Biochemist: The target is a DUF3467 domain-containing protein from Thermaceae: MSEVSQVPELRVDIDRETALGKYANFAIFSHQKNEFYLDFALMQPGGQPNQVVAVVTSRIITSPQHAKALLRSLAENIQRYEETYGVIPEAMDTSKA

The starting minibinder is: GATVRISKVKDVSGKDLYILSIEADRWPFYEDYDDDDPTGVSAVGAFYSLKDVILIGRAFAKPLGVEVEFEKHLKEFLKQQ

Computed backbone of the complex, before any changes:
Amino acid sequence: MSEVSQVPELRVDIDRETALGKYANFAIFSHQKNEFYLDFALMQPGGQPNQVVAVVTSRIITSPQHAKALLRSLAENIQRYEETYGVIPEAMDTSKA
Amino acid sequence: GATVRISKVKDVSGKDLYILSIEADRWPFYEDYDDDDPTGVSAVGAFYSLKDVILIGRAFAKPLGVEVEFEKHLKEFLKQQ
Repeated sequence: MSEVSQVPELRVDIDRETALGKYANFAIFSHQKNEFYLDFALMQPGGQPNQVVAVVTSRIITSPQHAKALLRSLAENIQRYEETYGVIPEAMDTSKA
Repeated sequence: GATVRISKVKDVSGKDLYILSIEADRWPFYEDYDDDDPTGVSAVGAFYSLKDVILIGRAFAKPLGVEVEFEKHLKEFLKQQ
């Protein structure tokens, strides 16, 4: 036993329902002074012809400081993805007028 | 104010993918809440159907009092249809 016995063992638990995840094809982010709302939604047909509904399947509420850290962490993770699998194509912002 | 924008990209397989992007000062779409509407809202979605993304984009744009803005290349494509 090296130094492992002096370092706490990490365990990450996830129940089966959470591990299945929730599919989302739409995201809505909003904030108030002390809270960010990270909403993930599924766009679905509505109950009427020519109606669509955004069904929010998951809402995460977090602090502005944590939201800012999440943005950076996600950007770094995407950068590692692109280094491995190639650049993710982006839409160009071609209009300001 | 608000913007509702549709743009086109390619996915990793080369298929067209349409991005719906929304920025809004107010979000009046949570109708079951009597509380203050959220402020500083941004929303984004990715769709493979141009017909669907246009329908969805207009469904957001109308209550926000704006028209859907199309990326220049996409706008020119739609004019030729």

Structural biologist: All structures and outcomes here come from computation rather than experiment.

Biochemist: The first candidate changes the binder by Lys8Met, Ala43Gln, Val44Tyr and Glu71Asp. In its third strand, Ala43 rests against target Phe26 and Ile28, while Val44 pairs backbones with target Ala27. Does this reduce affinity?

Structural biologist: Yes, predicted affinity decreases, and no reliable pose emerges. Larger side chains may crowd the paired strands.

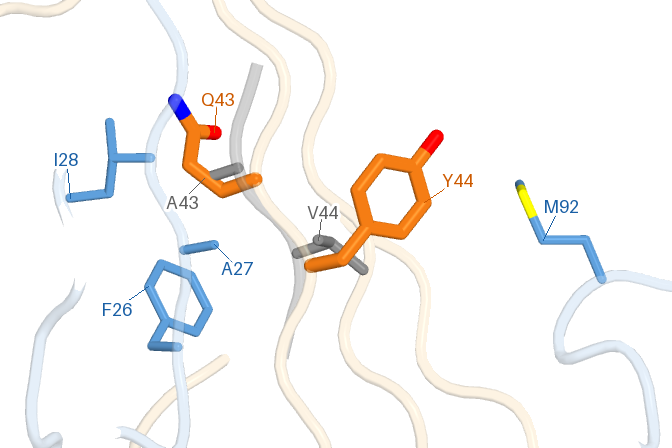
Ala43Gln and Val44Tyr by target Phe26, Ala27 and Ile28, with old side chains gray, new ones orange and target residues blue. Only one of the repeated predictions is pictured each time, with dashes for its possible hydrogen bonds; a bond that most other predictions lack is treated as absent in the text.

Biochemist: Take Lys8Val, Gly40His, Gly45Tyr and Ile56Met. Binder Gly45 grazes target Asn25 and Phe26; the first helix's Ile56 contacts target Met43 and Val52. Would the complex be more or less stable?

Structural biologist: Far less stable, by prediction, with the binder's placement uncertain. Tyrosine may not fit at 45.

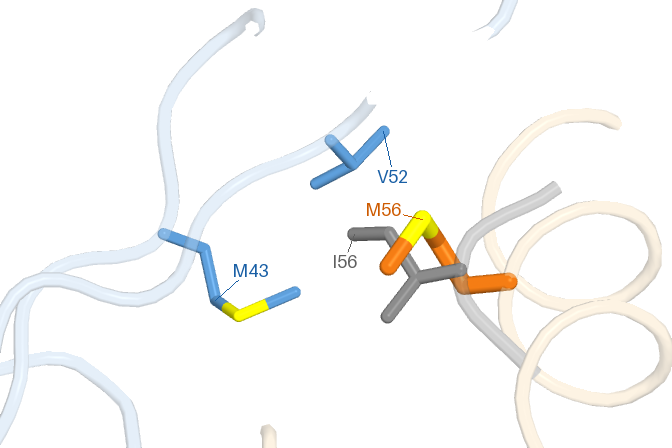
Ile56Met by target Met43 and Val52.

Biochemist: Do Ile22Val, Thr39Glu, Gly45Ala and Phe60Leu compromise binding? Binder loop residue Thr39 brushes target Ser30 and His31; helical Phe60 meets target Phe26 and Met43.

Structural biologist: No, predicted binding matches the current lead's. Glu39 pairs backbones with target His31 and Ala45 contacts target Phe26, perhaps offsetting lost packing at binder positions 20 and 60.

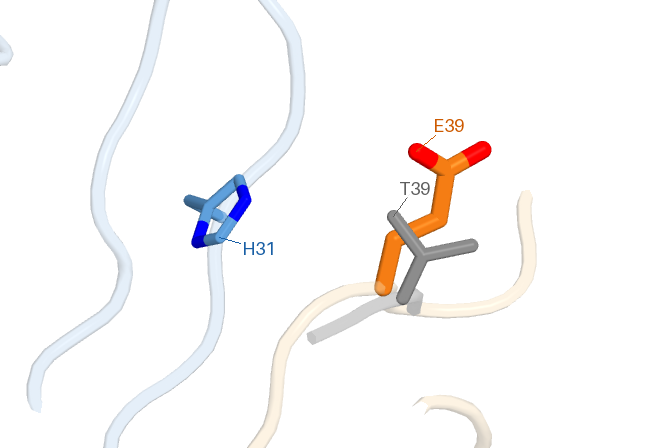
Thr39Glu by target His31.

Biochemist: Do Tyr30Asn, Gly45Ala, Phe47Met and Lys72Tyr impair binding? Binder loop residue Tyr30 hydrogen-bonds to target Asp39, and Phe47 lies against target Phe26 and Met43.

Structural biologist: Yes, modelled binding is impaired. Neither Asn30 nor Met47 holds a steady contact, so losing those aromatic side chains probably matters.

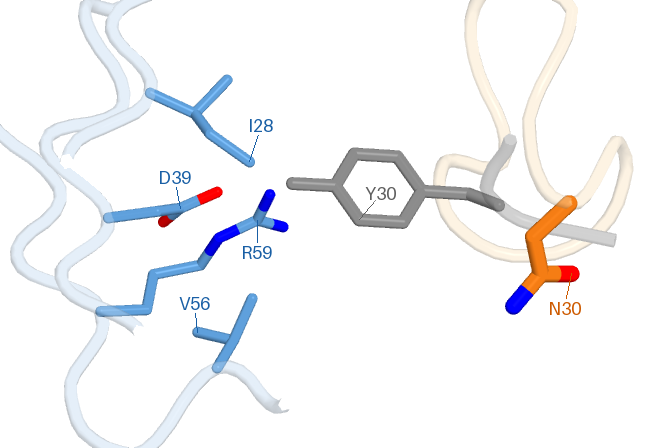
Tyr30Asn by target Ile28, Asp39, Val56 and Arg59.

Biochemist: What would you expect from Lys8Phe and Leu55Tyr? Binder Lys8 skims target Ala91, and helical Leu55 contacts target Val52.

Structural biologist: Expect roughly unchanged binding. Tyr55 keeps that contact and Phe8 stays peripheral, suggesting tolerant positions.

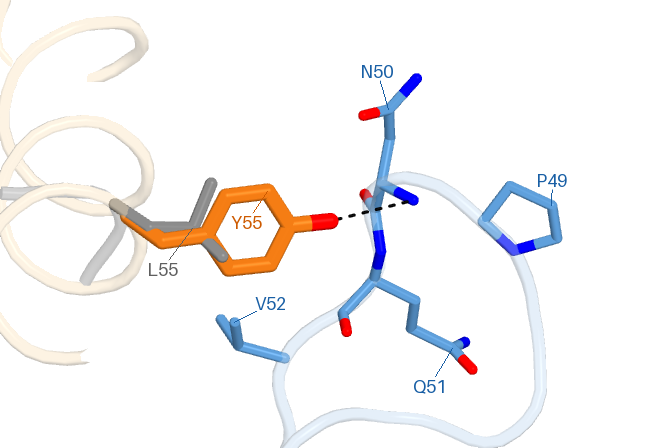
Leu55Tyr by target Pro49 through Val52.

Biochemist: Is the binder worse after Arg5Ser, Tyr30Phe, Ser42Ala and Gly45Arg? Its Ser42 pairs backbones with target Phe29, and Tyr30 bonds to target Asp39.

Structural biologist: Yes, it is predicted to bind worse, without a dependable pose. Phenylalanine lacks tyrosine's hydroxyl, and arginine may crowd position 45.

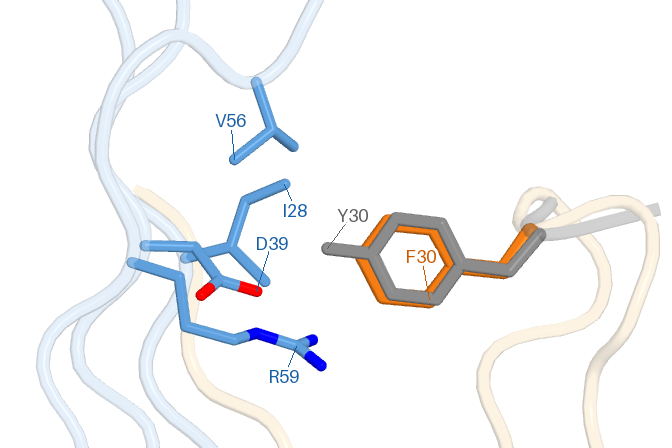
Tyr30Phe by target Ile28, Asp39, Val56 and Arg59.

Biochemist: Do Ile22Thr, Ala43Glu, Val44Gly and Phe47Trp reduce affinity? The latter three positions line target Phe26 through Ile28, with Phe47 also reaching target Met43.

Structural biologist: Yes, computed affinity falls sharply, and docking is uncertain. Glutamate puts charge against a hydrophobic patch, and glycine may loosen the strand.

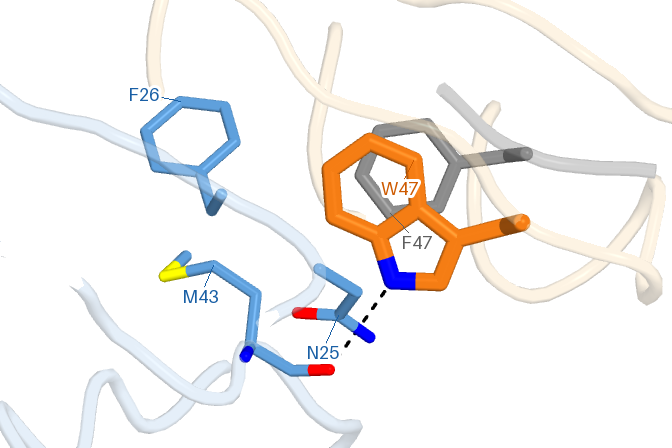
Phe47Trp by target Asn25, Phe26 and Met43.

Biochemist: Consider Ser7Leu, Lys8Arg, Lys10Gly and Gly45Pro. The first-strand residues lightly touch target Pro89 or Ala91, and Gly45 grazes target Phe26. Is the complex more or less stable?

Structural biologist: Much less stable in the model, with no clear arrangement. Proline lacks a backbone amide hydrogen and probably distorts the pairing strand.

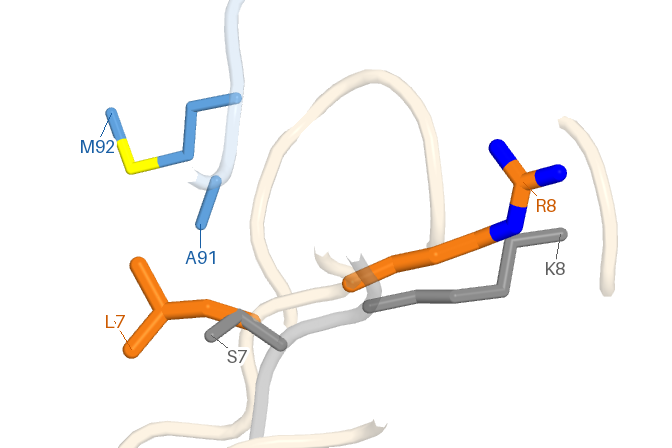
Ser7Leu and Lys8Arg by target Ala91 and Met92.

Biochemist: Do Val9Ile, Ala43Pro, Gly45Asn and Ile56Met compromise binding? Binder Val9 sits against target Glu90 and Ala91, and Ala43 against target Phe26 and Ile28.

Structural biologist: Yes, severely, the prediction says. No trustworthy pose remains; proline within the pairing strand is again a suspect.

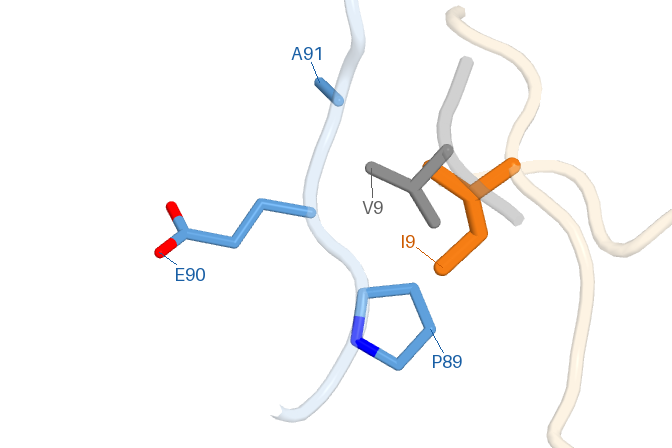
Val9Ile by target Pro89, Glu90 and Ala91.

Biochemist: Do Asp11Thr, Tyr30Pro, Ser42Ile and Ala59Glu impair binding? Binder Tyr30, Ser42 and Ala59 meet target Asp39, Phe29 and Val52, respectively.

Structural biologist: Yes, predicted binding suffers, and the pose is unresolved. Removing the tyrosine or putting charge beside valine could contribute.

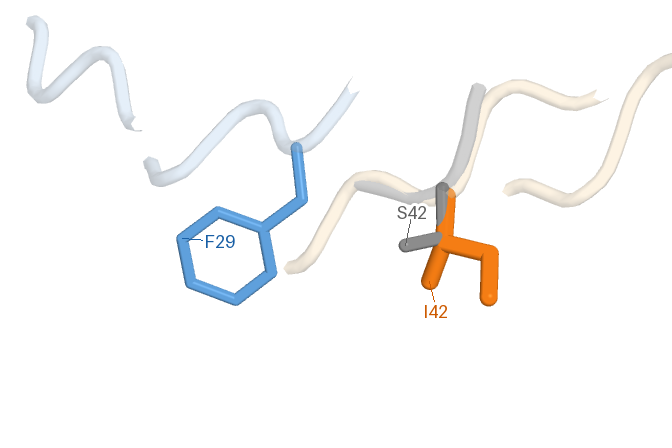
Ser42Ile by target Phe29.

Biochemist: What would you expect from Val9Thr and Gly40Tyr? Binder Val9 contacts target Glu90 and Ala91; Gly40, in the third strand, hardly reaches target Phe29 through His31.

Structural biologist: Expect stronger binding, probably; this becomes the current lead. Thr9 hydrogen-bonds to the target backbone at Glu90 and Ala91, Tyr40 leans on target His31, and binder Glu71 and His73 reach target Met92. Threonine's hydroxyl seems suited to exposed backbone, though either change could be responsible.

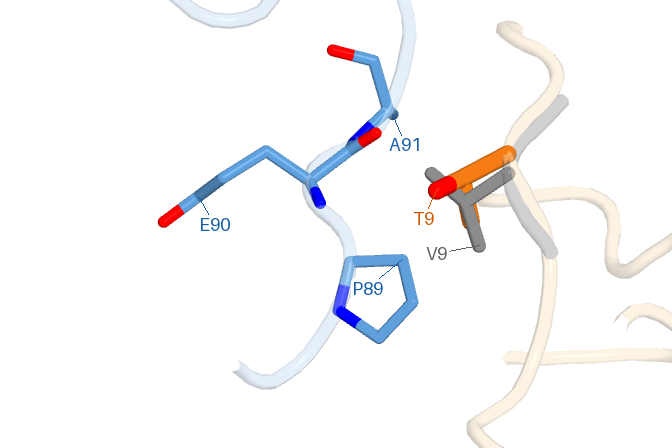
Val9Thr by target Pro89, Glu90 and Ala91.

Biochemist: Is that lead worse after Ile6Leu, Thr39Tyr, Ala46Glu and His73Ser? Its Ile6 has no steady contact, Thr39 skims target Ser30 through Gln32, Ala46 pairs with target Asn25, and the second helix's His73 contacts target Met92.

Structural biologist: No, it is predicted to bind better, and all four changes carry forward. Tyr39 lies against target Gln32, Glu46 adds a backbone hydrogen bond to target Asn25, and Ser73 bonds to target Asp93 through backbone and hydroxyl. Together these plausibly outweigh lost packing on target Val52 and Met92.

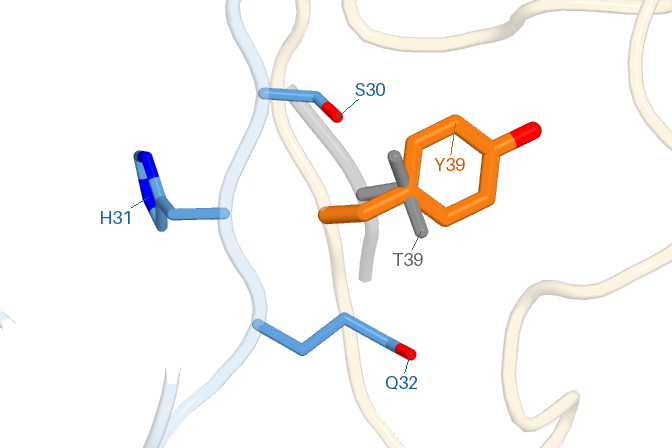
Thr39Tyr by target Ser30, His31 and Gln32.

Biochemist: Do Ser7Leu, Ile22Leu, Tyr30Trp and Ala43Gly reduce affinity? Binder Tyr30 now contacts target Ile28 and Val56 besides bonding to Asp39; binder Ala43 covers target Phe26 and Ile28.

Structural biologist: Yes, predicted affinity drops greatly despite some new contacts. Trp30 keeps the packing but loses the hydrogen bond, Gly43 scarcely touches, and binder Asp32 loses its salt bridge to target Arg59. Extra bulk apparently cannot replace those interactions.

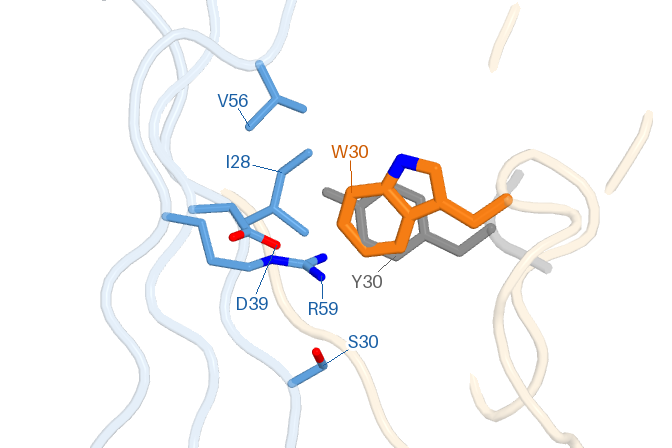
Tyr30Trp by target Ile28, Asp39, Val56 and Arg59.

Biochemist: Would Asp37Tyr and Pro38Leu make the complex more or less stable? In the binder's loop, Asp37 hydrogen-bonds with target Gln32 and Lys33, while Pro38 brushes target His31 and Gln32.

Structural biologist: Less stable, as modelled. Tyr37 still touches target Gln32 and Leu38 reaches target Ser30, but those hydrogen bonds vanish and binder Tyr30 loses packing. Aspartate and proline may hold the loop in shape.

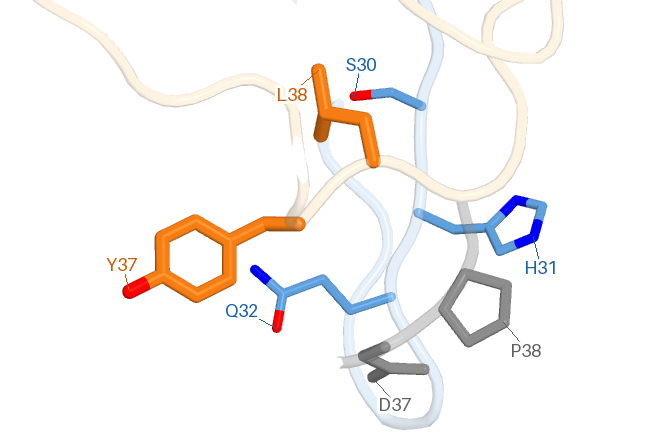
Asp37Tyr and Pro38Leu by target Ser30 through Gln32, with the old binder overlaid on the new pose.

Biochemist: Do Trp27Phe, Tyr40Leu, Ser42Met and Gly45Val compromise binding? Binder Trp27 contacts target Ile28; Tyr40 and Ser42 pair with target His31 and Phe29.

Structural biologist: Yes, predicted binding is far weaker, with no convincing pose. Smaller side chains at 27 and 40, or crowding at 42 and 45, could explain it.

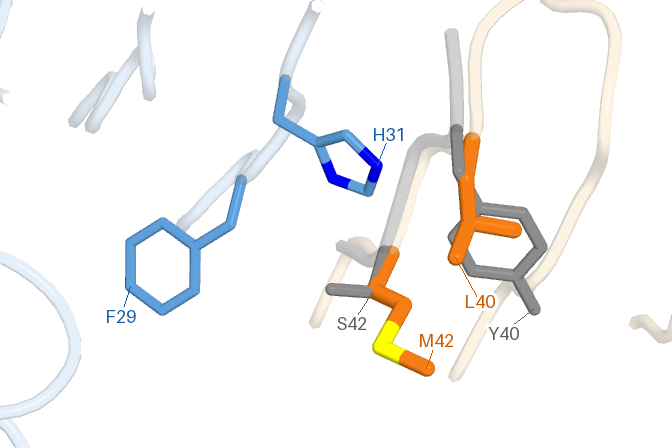
Ser42Met and Tyr40Leu by target Phe29 and His31.

Biochemist: Do Ser7Ala and Lys8Phe impair binding? Both original residues only graze target Ala91, Ser7 also target Asp93.

Structural biologist: No, computed binding is left intact. Both replacements remain marginal to the interface, which probably explains it.

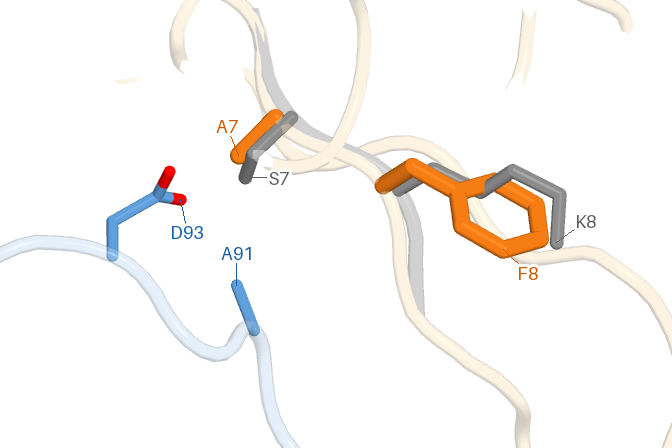
Ser7Ala and Lys8Phe by target Ala91 and Asp93.

Biochemist: What would you expect from Ser7Ala with Lys51Glu? Binder Ser7 skims those same target residues, and helical Lys51 has no lasting contact.

Structural biologist: Expect similar binding. Ala7 just brushes target Ala91, and Glu51 also lacks a partner, so reversing that charge seems unimportant.

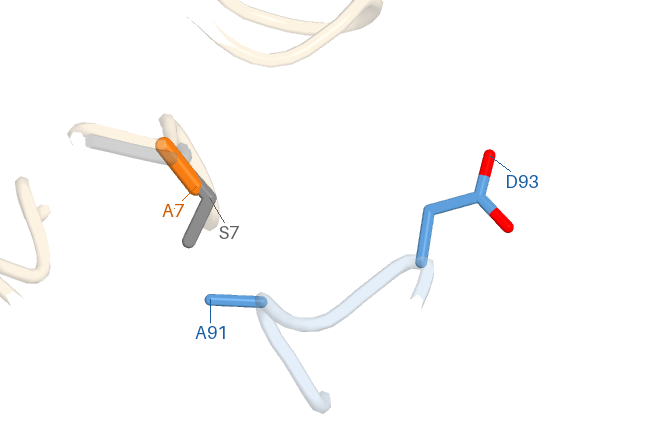
Ser7Ala by target Ala91 and Asp93.

Biochemist: Which design comes out best?

Structural biologist: The one carrying Ile6Leu, Val9Thr, Thr39Tyr, Gly40Tyr, Ala46Glu and His73Ser, predicted to bind far better than the start through a confidently modelled interface: GATVRLSKTKDVSGKDLYILSIEADRWPFYEDYDDDDPYYVSAVGEFYSLKDVILIGRAFAKPLGVEVEFEKSLKEFLKQQ

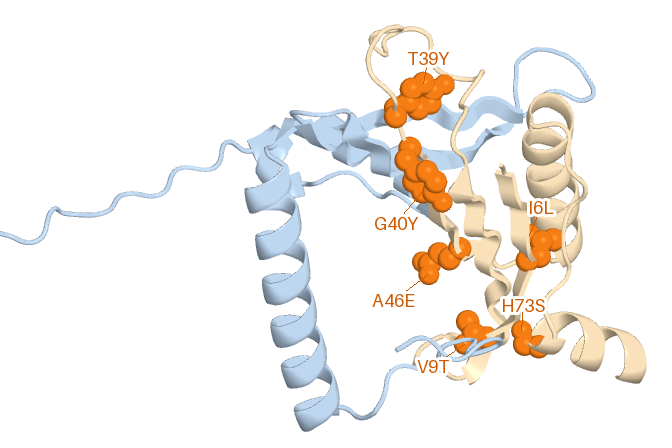
The final complex, target pale blue and binder pale orange, with side chains that differ from the start as orange spheres.

Biochemist: So what does this target want from a binder?

Structural biologist: The predictions favor a strand whose positions 40, 42, 44 and 46 pair backbones with target His31, Phe29, Ala27 and Asn25. Around it, the binder's small Ala43 and larger hydrophobic Leu20, Trp27, Phe47 and Ile56 cover target Phe26, Ile28, Met43 and Val52.

They also favor binder Tyr30, Asp32 and Asp37 making polar bonds to target Asp39, Arg59 and Lys33; tyrosines at 39 and 40 near target Gln32 and His31; and small hydroxyl residues at 9 and 73 bonding to target Glu90 and Asp93. Binder positions 7, 8, 51 and 55 look tolerant.

Because changes come in groups, individual blame is inferred. Still, the predictions argue against proline in the pairing strand, anything larger than alanine at 45, and replacing binder Tyr30, Ser42, Ala43, Phe47 or the Asp37–Pro38 pair.